# Fitting a nanobody to a patch of grease and acid

Exposed hydrophobic side chains reward a binder that covers them, while polar groups exact a price if they are buried without a partner. This site on aminodeoxychorismate/anthranilate synthase component II, from a Bacteroidota bacterium, has both: a loop displaying isoleucine and leucine lies between a helix rich in polar and acidic residues and a set of strands.

Target sequence: MLLLIDNYDSFTYNLSDYFYQLEQEQLIIRNDEKDAEELSAFNFSGIVLSPGPGTPQNSGNLMKIIEYWHEKVPILGICLGHQALGCYFGAKLIKTHFPMHGKISETELKKHPMWNDIPNKINVCRYHSLAIDISKCNNITQTAVCSNDNINMAFAHKYLPIWGIQFHPEAILTEYGLQILKNWLNAFILHKK

Starting nanobody: QVQLVESGGGSVQAGGSLRLSCAASGSLSRFSELAWFRQAPGKGREGVAVIGAYIIYLDAVKGRFTISQDNAKNTLYLQMNSLKPEDTAMYYCAARPKRLVLPGFKNKKGSVYWGQGTQVTVSS

A model of the two together, with the target as the first chain:
């Protein structure tokens, strides 16, 4: 069973629906409903951190949940969740030059298992005014970048089963969104023979 | 079960206009995303426009196409102005439900509902 942390996102159910299509049961909890210790009563196979408004630091228990769980289970962070994971590992939260209030961007994908069965350039939906600068982070690696503005679009932790994605794989116009989520499940969650 | 039926396709000269309609069998308020896609011969399907958290257009159609909806008529529209030969394609409407698929129901095609498509042909 996955834990899906809902950061009060308008489209959390789109993300949850993709995981149901991938046959994953989920507990959906808002970022301020339970603390990390209360959540420890459950046996989660992984945690998904949703998009949401605002900053990682102002998102209820989000940063405390990351602190408690980051060495215990796989974690996937989307948009706000990507920013929160990045900041936890030393990334700097920055403002984009222009806020992205919905844009399709071509994103360059670096060679990495998170992009298995995906072309090296895809069109993705972006809904963000904040991003992260990971240039000084020793333990996370850039796995995707937007060609036009050089904003980090994804990262992977070098040692922990933790991925972050700035764009929205759950958006209908994001290419290969379901495959991206399947790749995370296959890498860390599914123990298939 | 949701049915989506496109209409309004046809042939038009370059520079002309068409308005595509997508009639839904029920309320549009049930959907989190309403979108138009197109597929030209020999090419992959591409997203054209969506009404979701924001309204988004493919760069190639921005300023020429307008997506809109009429909730009273349960109909999604695509107003296409200043049409070009490269806009020639089969156009599909798509809708993503706000709610999850019923528990225990496995759908390998995903939760997005698709119309059958309507052909748009733009001659030079």
């Amino acid at each position: 069973m996955l834990l899906l942390i809902d950061n009060y996102d308008s489209f959390t159910y789109n993300l949850s629906d993709y995981f149901y299509q991938l046959e994953q049961e989920q507990l959906i909890i808002r970022n301020d409903e339970k603390d990390a210790e209360e959540l420890s009563a459950f046996n989660f196979s992984g945690i998904v951190l949703s998009p949401g408004p605002g900053t990682p630091q102002n998102s209820g228990n989000l940063m405390k949940i990351i602190e408690y769980w980051h060495e215990k289970v796989p974690i996937l962070g989307i948009c706000l969740g990507h920013q929160a994971l990045g900041c936890y590992f030393g990334a700097k939260l920055i403002k984009t030059h222009f806020p992205m209030h919905g844009k399709i961007s071509e994103t360059e994908l670096k060679k990495h298992p998170m992009w298995n069965d995906i072309p090296n350039k895809i069109n993705v939906c972006r809904y963000h005014s904040l991003a992260i600068d990971i240039s000084k982070c020793n333990n996370i690696t850039q796995t995707a970048v937007c060609s036009n503005d050089n904003i980090n679009m994804a990262f992977a932790h070098k040692y922990l089963p933790i991925w972050g994605i700035q764009f929205h794989p759950e958006a209908i116009l994001t290419e290969y969104g379901l495959q991206i989520l399947k790749n995370w499940l296959n890498a860390f969650i599914l123990h298939k023979k | 079960q949701v049915q989506l039926v496109e209409s309004g396709g046809g042939s038009v000269q370059a520079g002309g206009s068409l308005r595509l309609s997508c009639a839904a069998s029920g309320s549009l308020s049930r959907f989190s995303e309403l979108a138009w896609f197109r597929q030209a011969p020999g090419k992959g399907r591409e997203g054209v426009a969506v009404i979701g958290a924001y309204i988004i257009y493919l760069d190639a159609v921005k300023g020429r196409f307008t997506i809109s909806q009429d909730n009273a008529k349960n109909t999604l529209y695509l107003q296409m102005n200043s049409l070009k030969p490269e806009d020639t394609a089969m156009y599909y409407c798509a809708a993503r439900p706000k709610r999850l698929v019923l528990p225990g129901f496995k759908n390998k095609k995903g939760s997005v509902y698709w119309g059958q498509g309507t052909q748009v042909t733009v001659s030079s």

Every structure and binding effect here is computed, and none is measured. Numbering runs sequentially along each chain, without an antibody scheme. A script picks the substitutions, and each variant is built on and compared with the best design so far. Substitutions are always in the binder.

## The target helix and the hydrophobic loop

Q: Binder S32 hydrogen-bonds to target N14, and A35 rests against target I172. In CDR3, K108 grazes target E23, and S111 hydrogen-bonds to target D17 and Q21. What does S32R+A35I+K108Y+S111K do?

A: It ranks worse, and the starting design stays. No reliable pose emerges. Enlarging several small contact residues may crowd the interface, but no single substitution can be blamed.

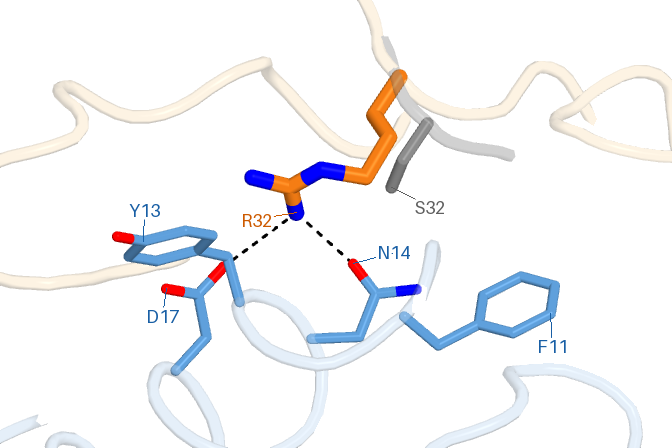
S32R near target F11, Y13, N14 and D17, with the old side chain gray, the new one orange and the target's residues blue. Throughout, dashed lines are the polar contacts of just the one model drawn; a bond that most other predictions lack is treated as absent in the text.

Q: G104, in CDR3, has no consistent contact with the target. Does G104S matter?

A: It is predicted to strengthen binding and is carried forward. The serine has no consistent contact either, but binder R99 now leans on target Y13. Serine is less flexible than glycine, so it may favor a useful loop shape.

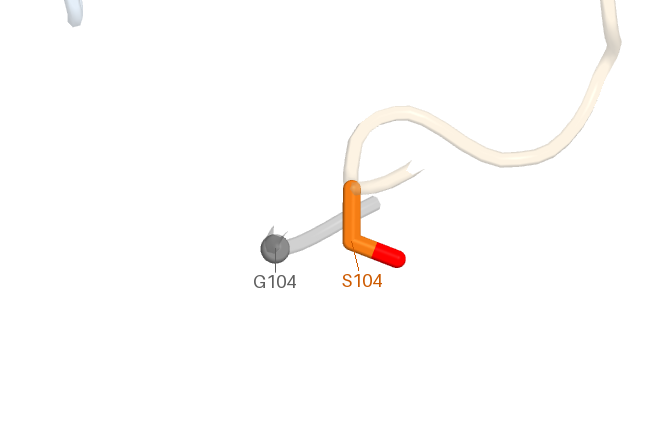
G104S, with no target residue close enough to draw.

## CDR2 and CDR3 along the strands and helix

Q: In CDR2, V50 touches target I172 and L173, and Y54 lies against target Y127. How does V50A+Y54E fare?

A: This variant is a better predicted binder and becomes the best design so far. A50 keeps only L173, E54 still meets Y127, and binder I56 now reaches target L173. Smaller side chains may let CDR2 settle more snugly, though neither substitution is tested alone.

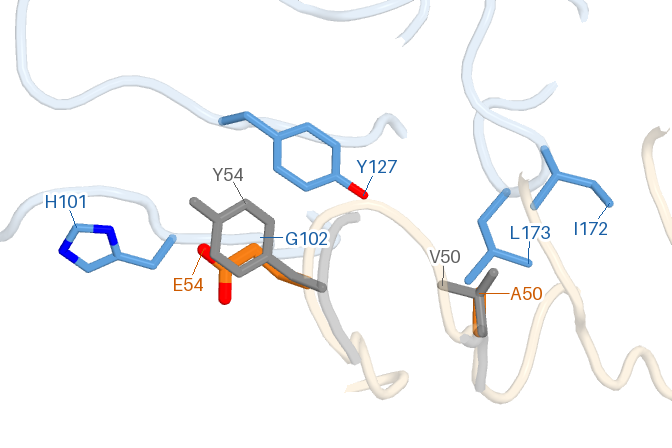
V50A+Y54E with target H101, G102, Y127, I172 and L173.

Q: Binder I56 nestles among target G102, K103, I104, C125 and L173. In CDR3, F105 touches target Y20 and E23, while L100 and S104 have no steady partners. What about I56H+L100H+S104L+F105H?

A: It ranks far lower and is dropped. H56 touches G102 and hydrogen-bonds to target Y127 but gives up the other contacts. L104 reaches target Q21, binder G110 loses its backbone hydrogen bond to that residue, and neither H100 nor H105 finds a partner. The lost packing at 56 is a plausible cause, though it is not isolated here.

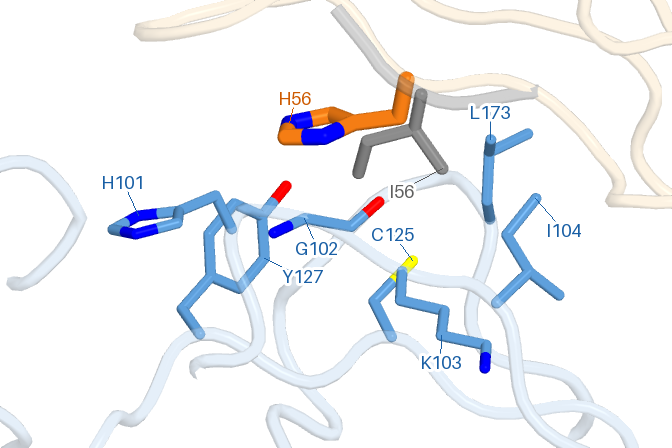
I56H with target H101, G102, K103, I104, C125, Y127 and L173.

Q: Binder V101 has no steady target contact, and F105 sits against target Y20 and E23. What follows from V101Y+F105K?

A: The ranking holds about level, so neither is kept. Neither new side chain engages the target consistently, which suggests that the phenylalanine's contacts are worth little.

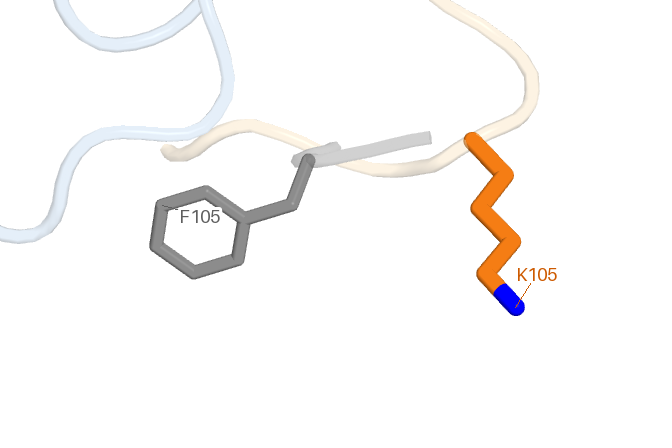
F105K, with the old binder laid onto the new pose and no target residue close enough to draw.

## CDR1 and CDR3 around the target helix

Q: What happens when S32L alone replaces the CDR1 serine that hydrogen-bonds to target N14?

A: The result is a poorer predicted binder, and serine stays. L32 touches target D17 but loses the hydrogen bond. Binder A53 gains target S10 and K108 forms a salt bridge with target E23, while I56 leaves target K103 and V112 leaves target I172. The extra bulk probably shifts the whole binder.

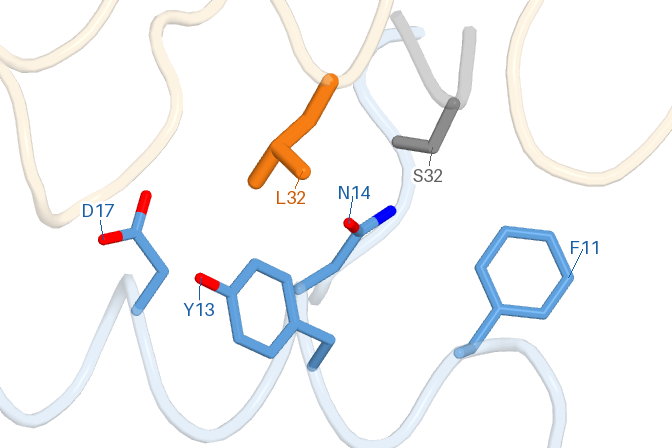
S32L with target F11, Y13, N14 and D17.

Q: In CDR3, L100 has no steady partner, P103 touches target Y20, F105 touches target Y20 and E23, and K106 brushes E23. How does L100R+P103R+F105L+K106D rank?

A: About the same, and it is set aside. None of the new residues holds a target contact. Tolerance of so much change, including a charge reversal, suggests that this stretch is peripheral.

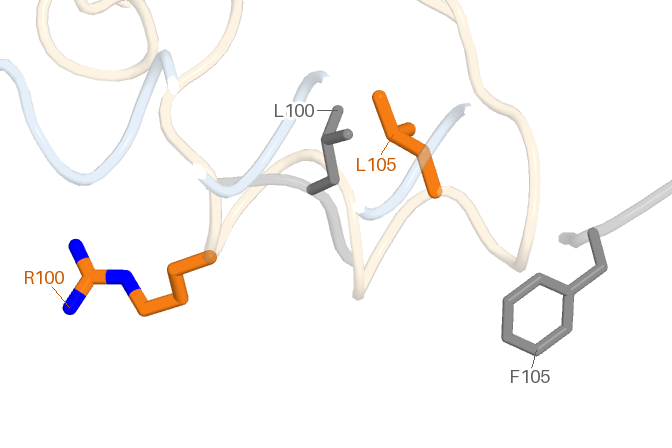
F105L and L100R, with the old binder laid onto the new pose and no target residue close enough to draw.

Q: Binder L100 has no lasting contact with the target. What does L100K do by itself?

A: Predicted binding is essentially unchanged, and the variant is not adopted. K100 just skims target Y13. Binder F105 leaves target Y20, and G110 loses its backbone hydrogen bond to target Q21, apparently at little cost.

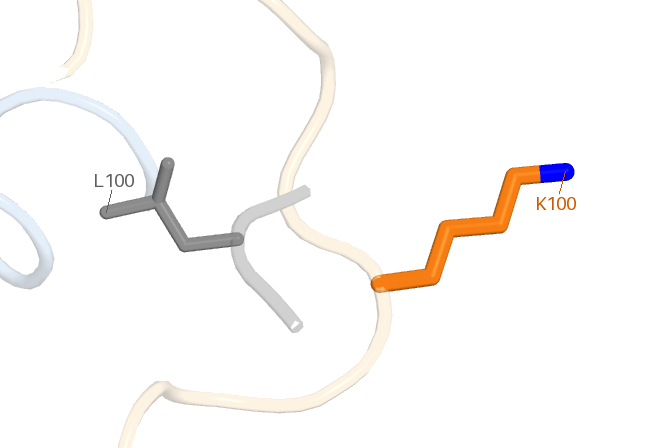
L100K, with the old binder laid onto the new pose and no target residue close enough to draw.

Q: And L100K+P103R, which pairs that substitution with replacing the proline resting on target Y20?

A: It ranks neither higher nor lower to any real degree, and is not kept. K100 again grazes target Y13, and R103 has no steady partner. Added positive charge here seems to do little, despite the target's acidic residues.

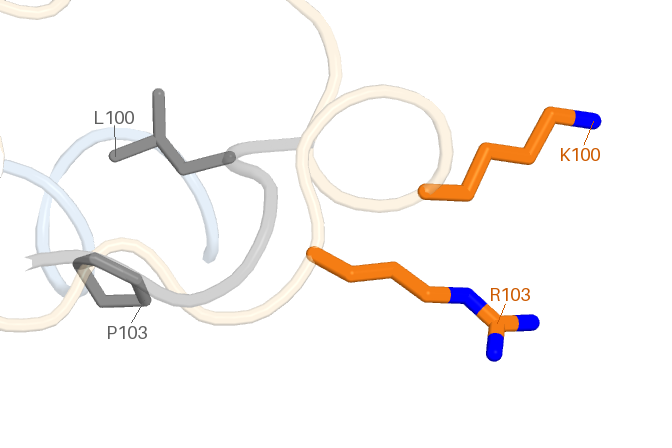
P103R and L100K, with the old binder laid onto the new pose and no target residue close enough to draw.

Q: Binder S32 hydrogen-bonds to target N14, A35 touches target I172, F105 meets target Y20 and E23, and the G110 backbone bonds to target Q21. What comes of S32F+A35V+F105L+G110T?

A: It ranks much worse and is discarded. The modelled pose is too uncertain to read contacts from. As in the first variant, positions 32 and 35 both grow, so crowding is a reasonable guess.

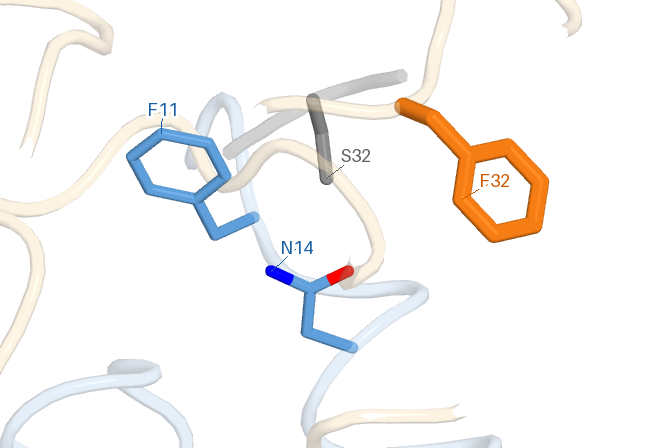
S32F with target F11 and N14, the variant laid onto the earlier design's pose.

Q: F105Y adds a hydroxyl to the binder ring that touches target Y20 and E23. Does the ranking move?

A: Hardly at all, and phenylalanine stays. Y105 makes no consistent contact, another sign that this position contributes little.

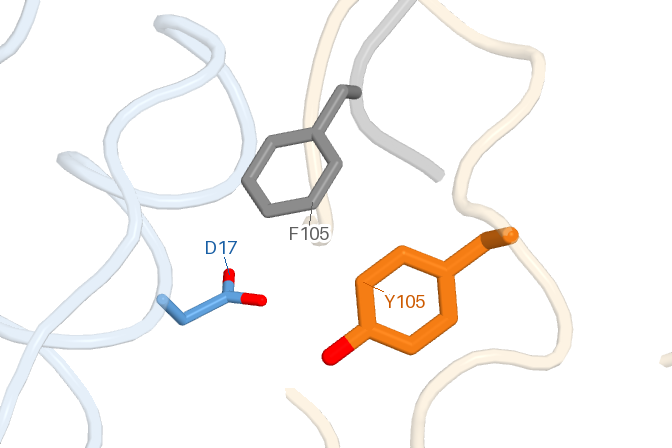
F105Y with target D17, the old binder laid onto the new pose.

## The hydrophobic loop and the interface rim

Q: Binder A35 rests against target I172. What does A35V do on its own?

A: It is predicted to destabilize the complex severely, so alanine is retained. V35 touches both target I172 and L173, and binder K108 gains a salt bridge to target E23, so the contacts do not explain the drop. The branched side chain may not fit without strain, which would also be consistent with the earlier variants that enlarge this position.

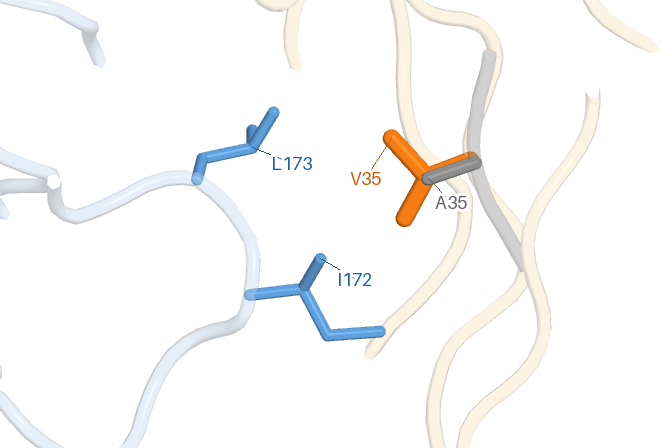
A35V with target I172 and L173.

Q: L58, in CDR2, grazes target I104 and N123. Binder L100 and V101 have no steady partners, and F105 touches target Y20 and E23. Where does L58R+L100K+V101Y+F105K land?

A: It ranks higher, and all four substitutions carry forward. R58 brushes the same residues plus target E175, while K100, Y101 and K105 hold no steady contacts. Binder L102 gains target D17, and G110 loses its bond to target Q21.

The CDR3 substitutions made little difference earlier, so attraction between R58 and acidic E175 is a tempting explanation. That contact is faint, however, and L58R is never tested alone.

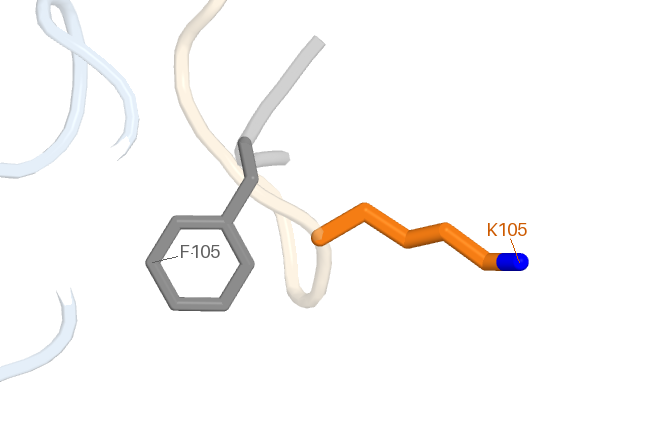
F105K, with the old binder laid onto the new pose and no target residue close enough to draw.

## Between the helix and the loop

Q: Binder E33 touches target F11, A171 and I172, and hydrogen-bonds to target N14 and the I172 backbone. Binder Y57 skims target I104, N107 skims target Q21, and V112 meets I172. What is the effect of E33K+Y57F+N107V+V112L?

A: The variant ranks far worse and is left behind, with no dependable pose. Lysine cannot accept hydrogen bonds as glutamate does, making E33K a suspect, but the other substitutions may contribute.

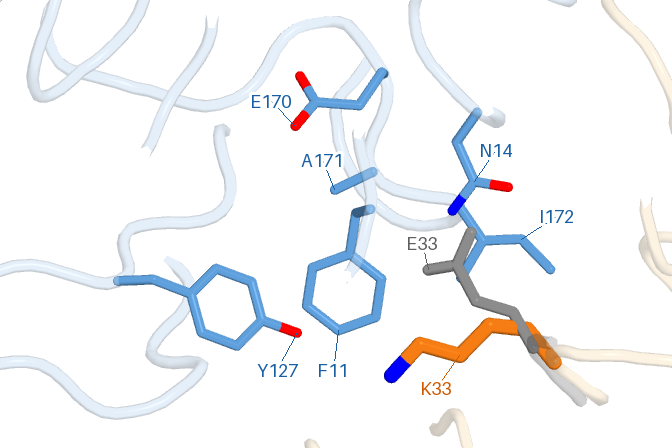
E33K with target F11, N14, Y127, E170, A171 and I172.

Q: Binder S32 hydrogen-bonds to target N14. R96, in CDR3, lies along target N14 and Y18 and hydrogen-bonds to Y18 and the target E170 backbone. How does S32R+R96N compare?

A: It is predicted to weaken binding and is not kept. R32 retains the N14 bond, touches target Y13 and forms a salt bridge with target D17. N96 touches only target I172. Binder S111 trades its bond to D17 for one to target Q21, and E33 slips off target F11. Asparagine is probably too short to link helix and loop as R96 does, though bulk at 32 may also cost something.

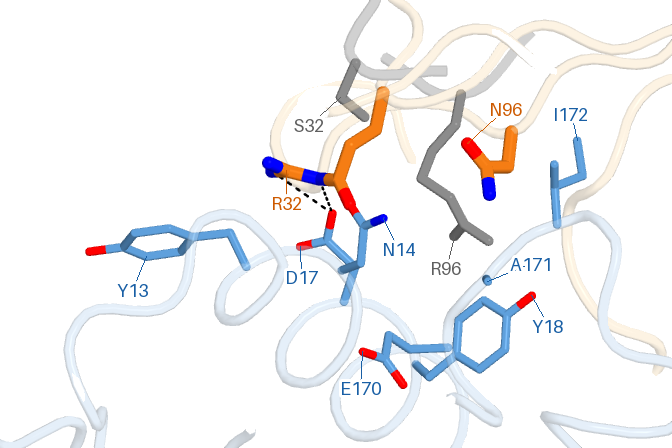
R96N and S32R with target Y13, N14, D17, Y18, E170, A171 and I172.

Q: E33Q keeps the shape of the glutamate that bonds to target N14 and the I172 backbone, but removes its charge. What results?

A: A much poorer predicted binder, so glutamate stays. Q33 still touches target F11 and I172 and keeps the backbone bond, but loses the N14 bond and contact with target A171. Binder S111 gains a bond to target Q21. The site seems to need a carboxylate, whose oxygens both accept hydrogen bonds; glutamine turns one into a donor group.

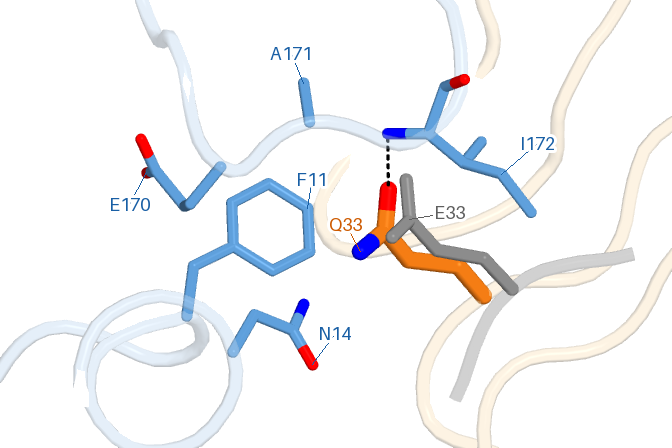
E33Q with target F11, N14, E170, A171 and I172.

## The loop's flank and the strands

Q: Binder V112 sits against target I172. What does one more carbon, V112I, do?

A: It leaves the ranking about where it was, and valine remains. I112 touches the same residue, suggesting some spare room but little to gain by filling it.

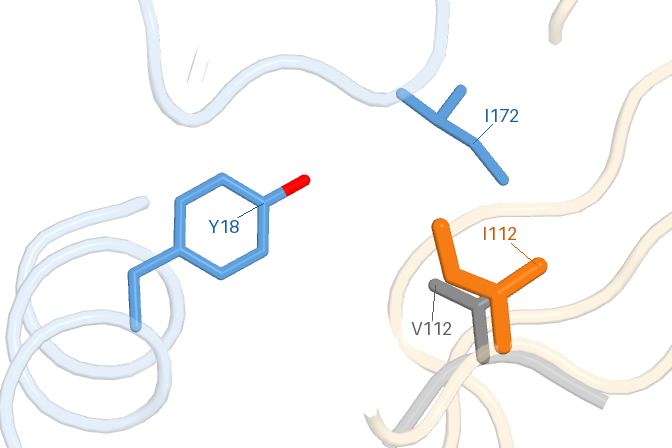
V112I with target Y18 and I172.

Q: Binder I56 contacts target G102, K103, I104, C125, Y127 and L173. How does I56D fare?

A: It is predicted to weaken binding greatly and is dropped. D56 keeps G102 and I104 and hydrogen-bonds to Y127, while binder E54 gains bonds to target H101 and the G102 backbone. Contact with K103, C125 and L173 disappears. As with histidine here, polar bonds appear unable to replace broad nonpolar packing, and burying a charge probably adds to the cost.

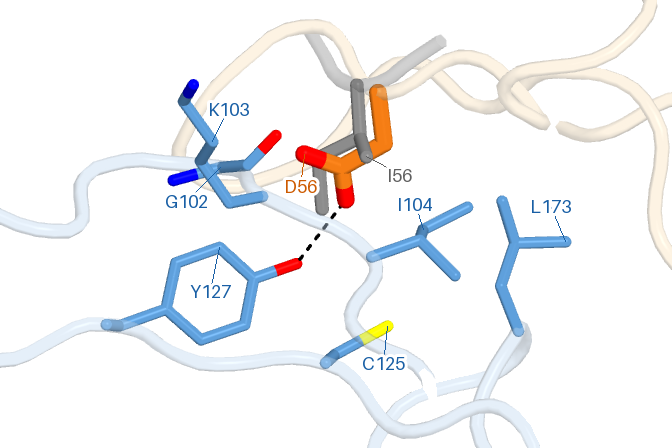
I56D with target G102, K103, I104, C125, Y127 and L173.

## What this target wants

The best design overall carries V50A+Y54E+L58R+L100K+V101Y+G104S+F105K. It ranks far better than the start, and its interface is predicted with confidence.

Final nanobody: QVQLVESGGGSVQAGGSLRLSCAASGSLSRFSELAWFRQAPGKGREGVAAIGAEIIYRDAVKGRFTISQDNAKNTLYLQMNSLKPEDTAMYYCAARPKRKYLPSKKNKKGSVYWGQGTQVTVSS

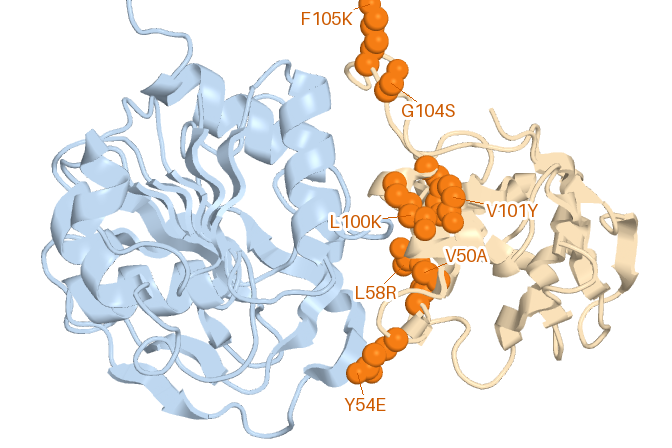
The whole final complex, with the target pale blue, the binder pale orange and side chains that differ from the start as orange spheres.

The predictions favor a close nonpolar fit around target I172 and L173, supplied by binder A35, F37, A50 and V112. Position 35 does best as alanine, while 112 accepts valine or isoleucine. Against the target strands, they favor a hydrophobic side chain such as isoleucine at binder position 56.

Between the target's helix and loop, they favor a carboxylate at binder position 33 and a small hydrogen-bonding serine at 32, both meeting target N14. The long R96, reaching target Y18 and the E170 backbone, also looks worth keeping, although it is never changed alone.

Binder positions 100, 101, 103 and 105 tolerate varied side chains, and serine is preferred over glycine at 104, perhaps for loop shape. The predictions argue against bulk at 32 or 35, removing the negative charge at 33, and polar replacements at 56, even when those substitutions bring new contacts.